# Fitting a minibinder to a Kelch repeat protein

A phenylalanine sits on a strand of our target, a Kelch repeat-containing protein from Brevibacillus laterosporus, offering its greasy ring to a binder. We start with a three-helix minibinder of 63 residues.

Target: MNLKKIGLFAIAMIMTLFSFQPHSFVAEEMEWVKKAPMPTARNNAESLVYDGKVYVYGGTTGMDYMSRFEVYDPSNDEWKTLSKSSYPRYNAAFVENNGRFYALCGYFNKGETNIVEVFDPASNRWSTTSSMPRSRAFSSAVSLDDTIYSFGGVENDEYTSSVYSFNTQLAPGIRSSLGLQTKKLQRQDQT

Starting binder: GAREEYEEVFKGFTDSQLQKALEALKAQYKRASDGNDENSPRAQSLLEILEVIEEILEEREDS

The two are predicted to dock like this:
Amino acid sequence: MNLKKIGLFAIAMIMTLFSFQPHSFVAEEMEWVKKAPMPTARNNAESLVYDGKVYVYGGTTGMDYMSRFEVYDPSNDEWKTLSKSSYPRYNAAFVENNGRFYALCGYFNKGETNIVEVFDPASNRWSTTSSMPRSRAFSSAVSLDDTIYSFGGVENDEYTSSVYSFNTQLAPGIRSSLGLQTKKLQRQDQT
Amino acid sequence: GAREEYEEVFKGFTDSQLQKALEALKAQYKRASDGNDENSPRAQSLLEILEVIEEILEEREDS
């Protein structure tokens, strides 16, 4: 909000400045609005925004790991159920690269996994691609150009700092993961 | 430590790659720190990674 360019609105909100900062900002403009609920309740799911929609994958309901995949369209306030992956998991890394969604690692079957699955929205199908060289959970990932980088997380209850990469347009991830790889315990320090 | 390992990785990135990674990882950190998981291994790893990327970008601006 720019006070100088929106006279009416700005004047009414700022004239006392009793509200902080814009609390004024906009008490009237900042309302919570209830939206359609997720079709499947879950914890520790992964989400991302792509093409104006929110995709939610995996998670847990306590004792059960989930392979559910659902998408929310804010333009019409609706959810749709997408195809389930083959490996129910939680605390995986979940990223988009070139219009496909990648679920990397996470917890599956009571342990960390190195399984990587790929969802193609055009076909609404999951497939498995080359596994990571090491298992991990709580890891993060970024997509840069044609390459996915996987960082950090835990392996066998210890933090790892190793980084893997793979080019999604060339070959299975393992062949491309000869990028930089380092391993160091990050959270072994006592506080 | 882990910080030094991340430094070795991210020093190989271009400024454009670092900026894109910074934006994406900040968004992931915000999601990971919301709700019940602020102290999770993911949130803690993300903080350290973000600090490394920001430090590298600052060093490059100073040189």

That ring is the target's Phe151, initially met by the binder's Phe10 and Ile49. Every structure and outcome here is computed, and no affinity is measured. Each candidate changes the parent sequence, the best binder so far.

## The hydrophobic strands and their rim

With Lys20→Arg + Asn39→Gln + Ile49→Leu, the binder is predicted to bind more tightly. Arg20 packs against target Leu144 and forms a salt bridge with Asp145, both of which lysine only grazed. Leu49 stays on target Phe151, and Gln39 finds no steady partner. The salt bridge may explain the gain, and all three changes carry forward.

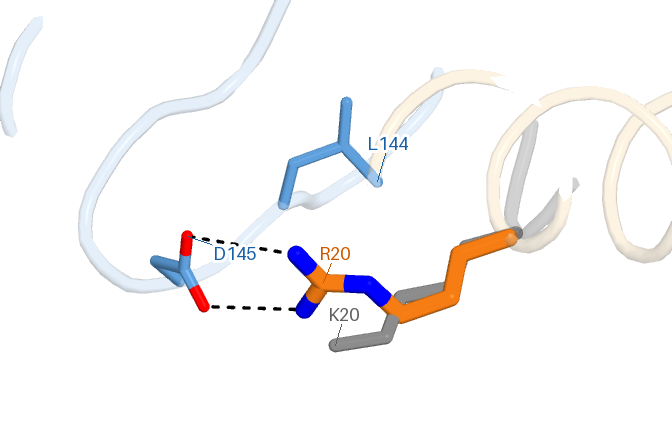
Lys20→Arg beside Leu144 and Asp145, with the old side chain gray, the new one orange and target residues blue. These views use one predicted model apiece and draw its polar contacts as dashes; the text goes by what most predictions agree on, which may be fewer bonds.

The Phe10→Leu + Leu25→Gln candidate is compared with the parent sequence, and its predicted binding is far worse. No reliable pose emerges. The original residues covered target Phe151 and Val142, hydrophobic surface that probably suits a polar glutamine poorly.

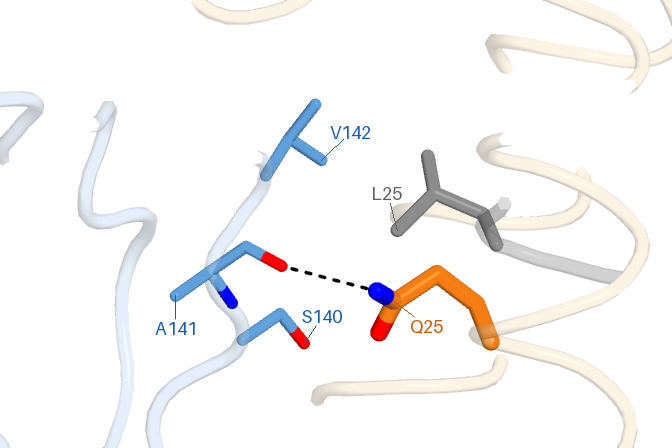
Leu25→Gln near target Ser140, Ala141 and Val142.

For Glu8→Ser + Ala21→Leu + Arg42→Lys, computed binding is weaker. The pose moves, with Ser8 reaching target Arg187 and Leu21 meeting Val142 and Phe151. Lys42, however, loses arginine's salt bridge to target Glu46 and its hydrogen bonds to the backbone of Asn91 and Ala92. Positive charge alone seems not to replace arginine's forked set of hydrogen-bond donors.

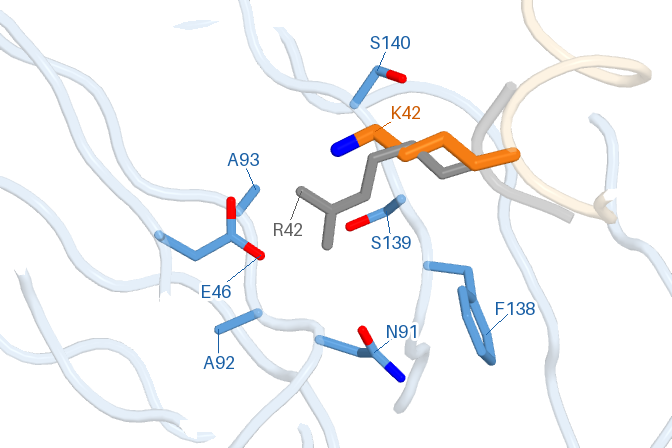
Arg42→Lys among target Glu46, Asn91, Ala92 and Phe138.

With Glu8→Leu + Ala21→Asn + Leu49→Arg, expected binding drops sharply, and the binder has no dependable placement. Leu49 lay against target Phe151 and Ala21 near Val142 and Leu144, so burying charged or polar groups there could be costly.

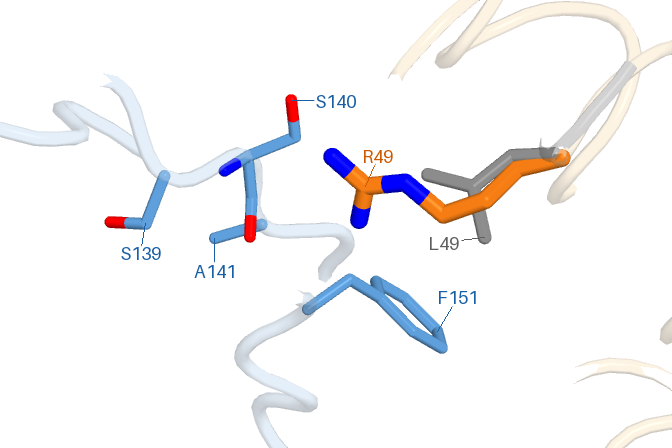
Leu49→Arg near target Phe151, overlaid on the parent's pose.

Tyr6→Val + Ala24→Ser is judged much worse in predicted binding. Tyrosine rested on target Ser161 and Val163, whereas the shorter valine holds no steady contact. Ser24 only skims the target, as alanine did, making the lost ring the likelier cause.

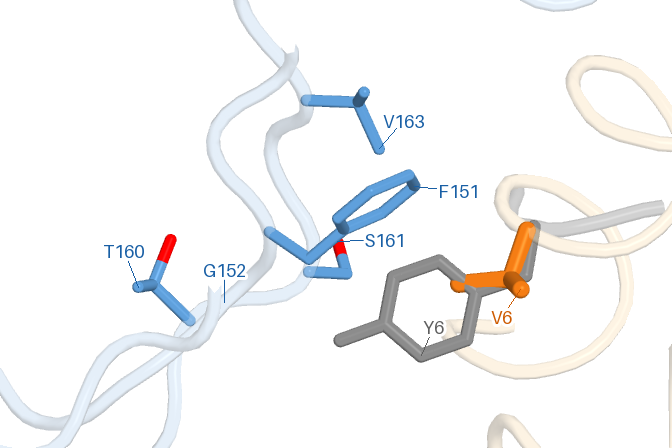
Tyr6→Val beside target Phe151, Ser161 and Val163.

## Around the target's Glu46 and Phe138

For Arg31→Lys + Pro41→Ile, modelled binding is stronger than the parent's. Arg31 merely brushed target Ser47, but Lys31 pairs with Glu46 and hydrogen-bonds to the backbone of Ala45. Ile41 keeps proline's packing on target Phe138 and Tyr159, though not Val154. Nearby, binder Glu38 settles on Phe138 and Gln39 bonds to target Asn91. Both changes are kept.

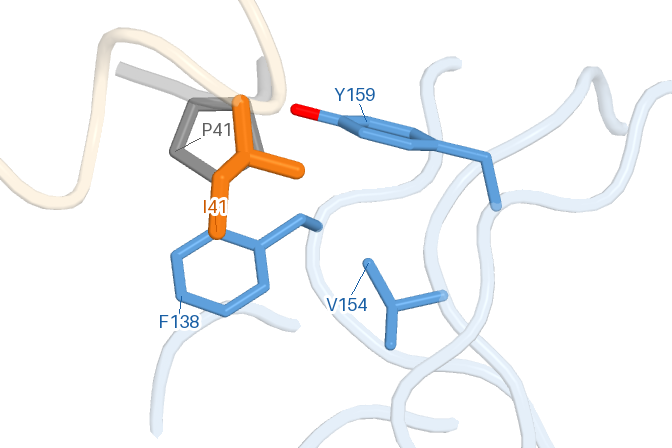
Pro41→Ile against target Phe138, Val154 and Tyr159.

With Lys31→Asn + Gln39→Met, the binder is expected to bind less tightly. Neutral Asn31 gives up lysine's links to target Ala45 and Glu46, and Met39 cannot replace glutamine's hydrogen bond to Asn91. This patch appears to favor polar partners that can reach it.

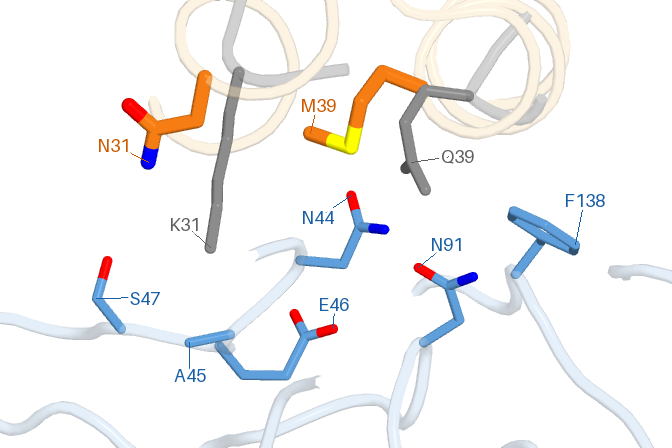
Gln39→Met and Lys31→Asn near target Asn44, Glu46 and Asn91.

Ala2→Leu + Ala21→Lys fares far worse in predicted binding, with no convincing pose. Both alanines lay just at the target's surface, Ala2 by Ser161 and Ala21 by Val142 and Leu144. A long, charged lysine may fit badly beside that hydrophobic pair.

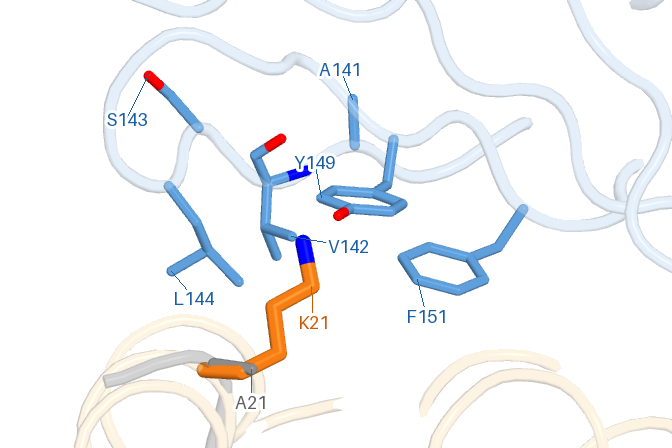
Ala21→Lys near target Val142 and Leu144, overlaid on the parent's pose.

For Glu5→Asp + Arg42→Leu + Leu49→Asn, computed binding is much weaker. Asp5 retains the hydrogen bond to target Ser161 and adds a salt bridge to Arg187. But Leu42 forfeits arginine's polar network, and Asn49 hardly reaches target Phe151. Those losses plausibly outweigh the new charge pair.

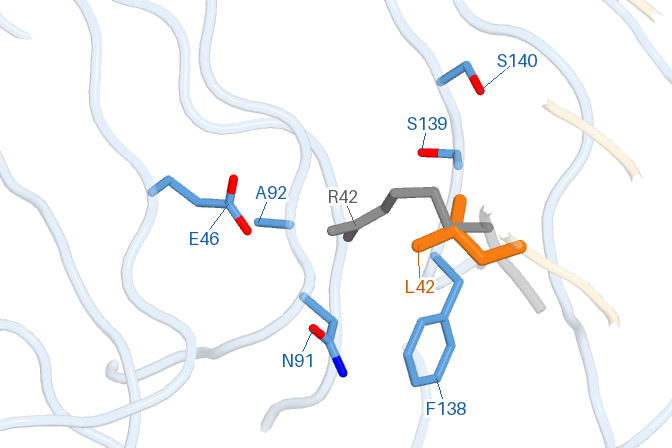
Arg42→Leu among target Glu46, Ala92, Phe138 and Ser139.

## From the target's Leu185 to Tyr149

With Glu5→Ile + Leu25→Phe + Gln44→Lys + Ile56→Val, predicted binding tightens. Ile5 trades a hydrogen bond with target Ser161 for packing on Leu185. Phe25 extends beyond target Val142 to Ser140 and Phe151, Lys44 lies against Tyr159, and position 56 stays off the interface. Binder Tyr6 and Val9 also gain Phe151. Broader nonpolar coverage is a likely explanation, and all four changes enter the parent sequence.

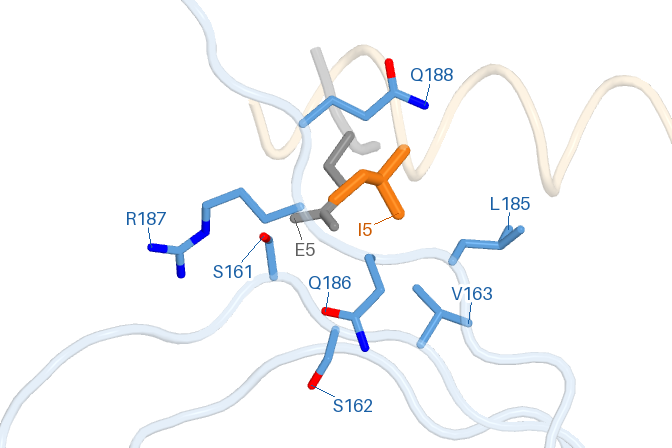
Glu5→Ile beside target Ser161, Leu185 and Gln186.

Phe13→Tyr + Ala24→Tyr + Lys44→Ala is judged far worse in modelled binding. Tyr13 still meets target Leu144 and Tyr149, and Tyr24 presses on Val142, but Ala44 largely releases Tyr159. The binder shifts, and its Gln28 loses a hydrogen bond to target Ala141. The added bulk may be levering it out of place.

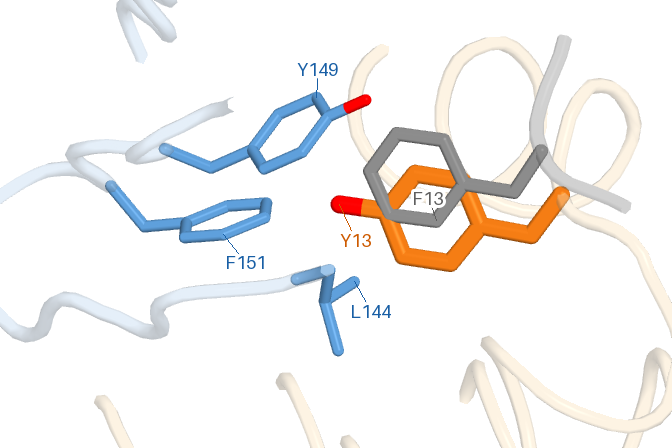
Phe13→Tyr beside target Leu144, Tyr149 and Phe151.

## The interface and its margins

For Ala27→Leu + Gln28→Ser + Asp34→His + Asn36→Ser, predicted binding is on par with the parent's, so the parent stays. The pose shifts, Ser28 drops the bond to target Ala141, and Ser36 gains one to target Asn44, perhaps an even trade. Positions 27 and 34 have no steady partners before or after.

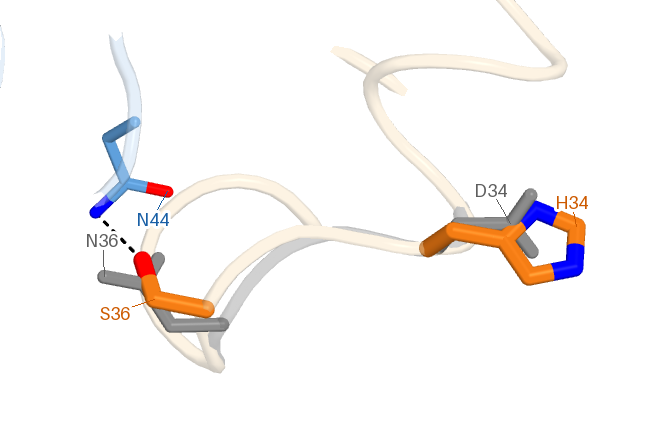
Asp34→His and Asn36→Ser with target Asn44, the old binder overlaid on the new pose.

With Tyr6→Leu + Arg20→Met + Gln28→Leu + Asp34→Tyr, expected binding is much weaker and the pose is uncertain. The changes remove the ring on target Phe151, Ser161 and Val163, along with the polar partners of Asp145 and Ala141. Any of these could contribute.

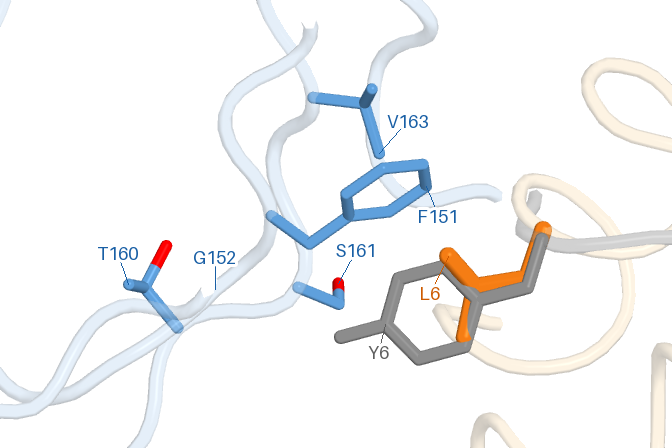
Tyr6→Leu near target Phe151, Ser161 and Val163, overlaid on the parent's pose.

Gly1→Lys + Arg20→Tyr + Ile41→Phe comes out far worse in computed binding. Tyr20 swaps the salt bridge with target Asp145 for packing on Val142 and Leu144. Phe41 keeps isoleucine's partners, Lys1 finds none, and binder Tyr6 slips off target Ser161. The missing bridge may matter, though the contacts do not fully explain so large a drop.

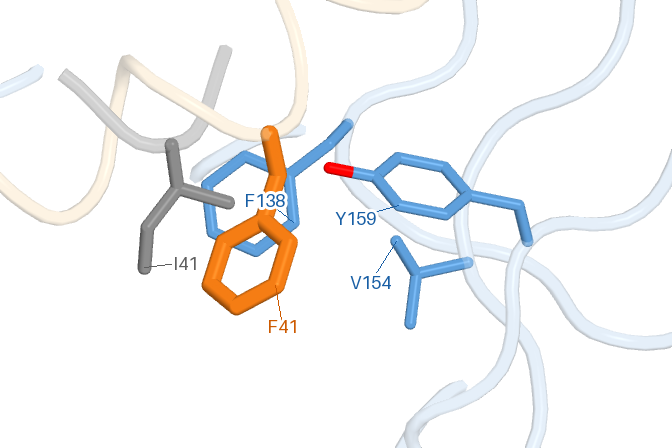
Ile41→Phe against target Phe138, Val154 and Tyr159.

For Gly1→Ser + Phe10→Leu + Ala27→Lys + Asp34→Ala, predicted binding matches the parent's, and nothing is adopted. Leu10 still packs on target Phe151, while the other three lack steady contacts. That casts suspicion on Leu25→Gln in the earlier pairing with Phe10→Leu, although the parent has since changed.

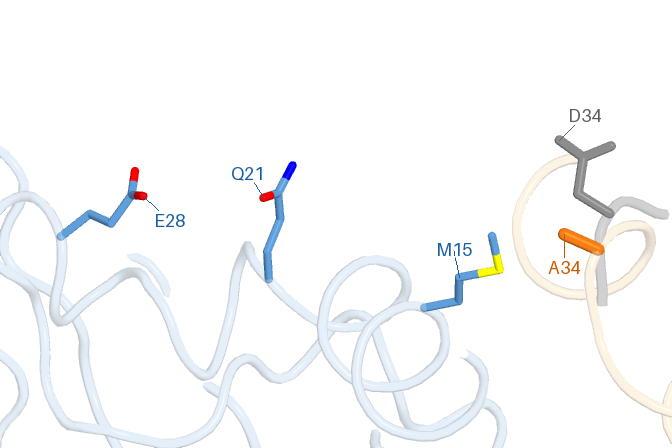
Asp34→Ala with target Met15, Gln21 and Glu28.

With Glu4→Asp + Tyr6→Asp + Leu46→Val, modelled binding falls steeply. Asp6 abandons target Phe151, Ser161 and Val163, Val46 loosens leucine's hold on Ser140, and Asp4 makes only glancing contacts. Every candidate replacing Tyr6 has suffered, suggesting its ring matters, though none changes it alone.

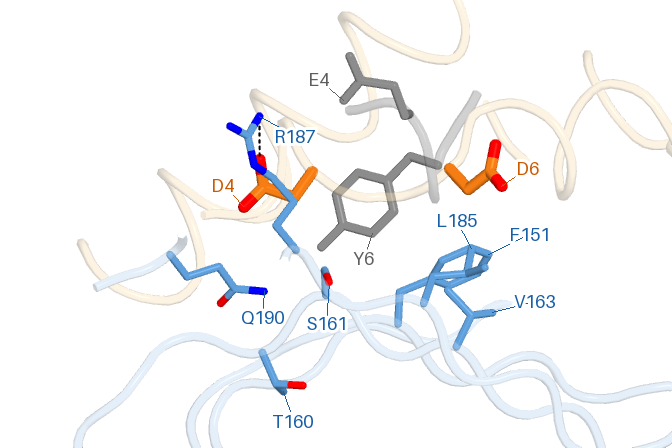
Tyr6→Asp and Glu4→Asp near target Phe151, Ser161 and Leu185.

Gly1→Asn + Gln28→Asp + Lys30→Glu + Asn36→Ser is judged equivalent in predicted binding, leaving the parent in place. Again the bond to target Ala141 goes and Ser36 bonds to target Asn44, while positions 1 and 30 have no steady contact. Gln28 therefore looks replaceable, at least alongside Ser36.

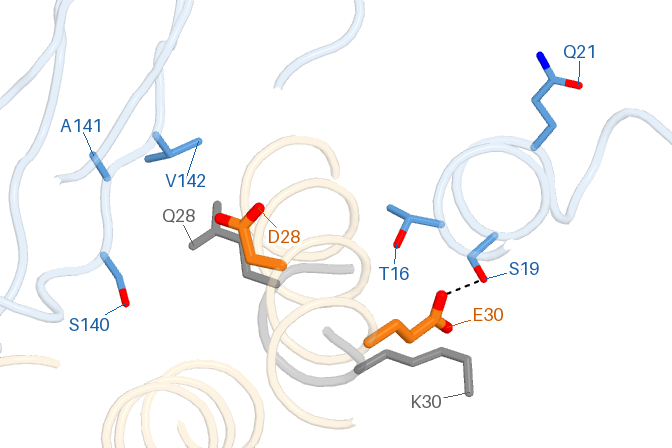
Lys30→Glu and Gln28→Asp near target Thr16 and Ala141.

For Phe13→Tyr + Lys31→Arg + Gly35→Glu + Leu46→Ala, computed binding is far weaker, with no trustworthy pose. In the parent, Phe13 meets target Leu144 and Tyr149, Lys31 now rests on Thr16, Leu46 covers Ser140, and Gly35 has no steady partner. Tyr13's hydroxyl or the gap left by Ala46 could be responsible, but neither is tested alone.

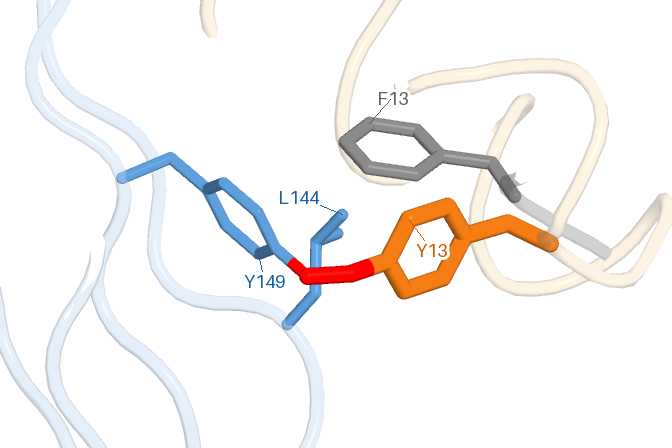
Phe13→Tyr beside target Leu144 and Tyr149.

## What this surface asks of a binder

The best design carries Glu5→Ile + Lys20→Arg + Leu25→Phe + Arg31→Lys + Asn39→Gln + Pro41→Ile + Gln44→Lys + Ile49→Leu + Ile56→Val. It is predicted to bind far better than the start, with a confidently modelled interface.

Final binder: GAREIYEEVFKGFTDSQLQRALEAFKAQYKKASDGNDEQSIRAKSLLELLEVIEEVLEEREDS

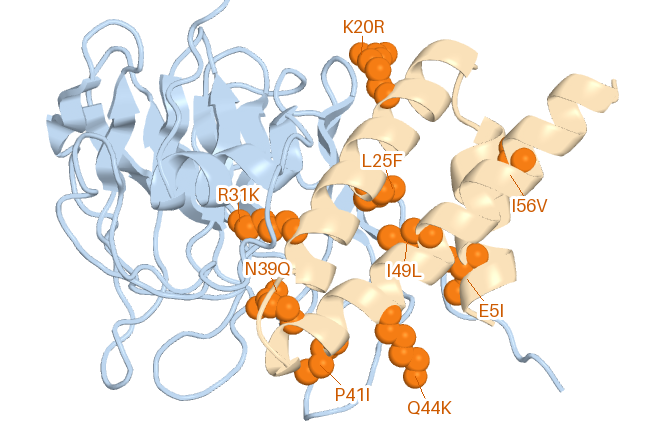
The final complex, with the target pale blue, the binder pale orange and changed side chains as orange spheres.

Because changes came in groups, individual preferences are inferences. The predictions favor hydrophobic coverage of target Phe151 by binder Tyr6, Val9, Phe25, Leu49 and either Phe or Leu at position 10. Around that core, they favor Ile5 on target Leu185, Phe13 on Leu144 and Tyr149, Ile41 and Lys44 on Tyr159, and Leu46 on Ser140.

The favored polar anchors are binder Arg42 at target Glu46 and the neighboring backbone, Arg20 at Asp145, and Gln39 at Asn91, with lysine preferred at position 31. Binder positions 1, 27, 30 and 34 look permissive.

The predictions argue against replacing the binder's Arg42, shrinking Tyr6 or Leu46, adding a hydroxyl to Phe13, or placing polar side chains at positions 21, 25 and 49, which face the target's hydrophobic strands.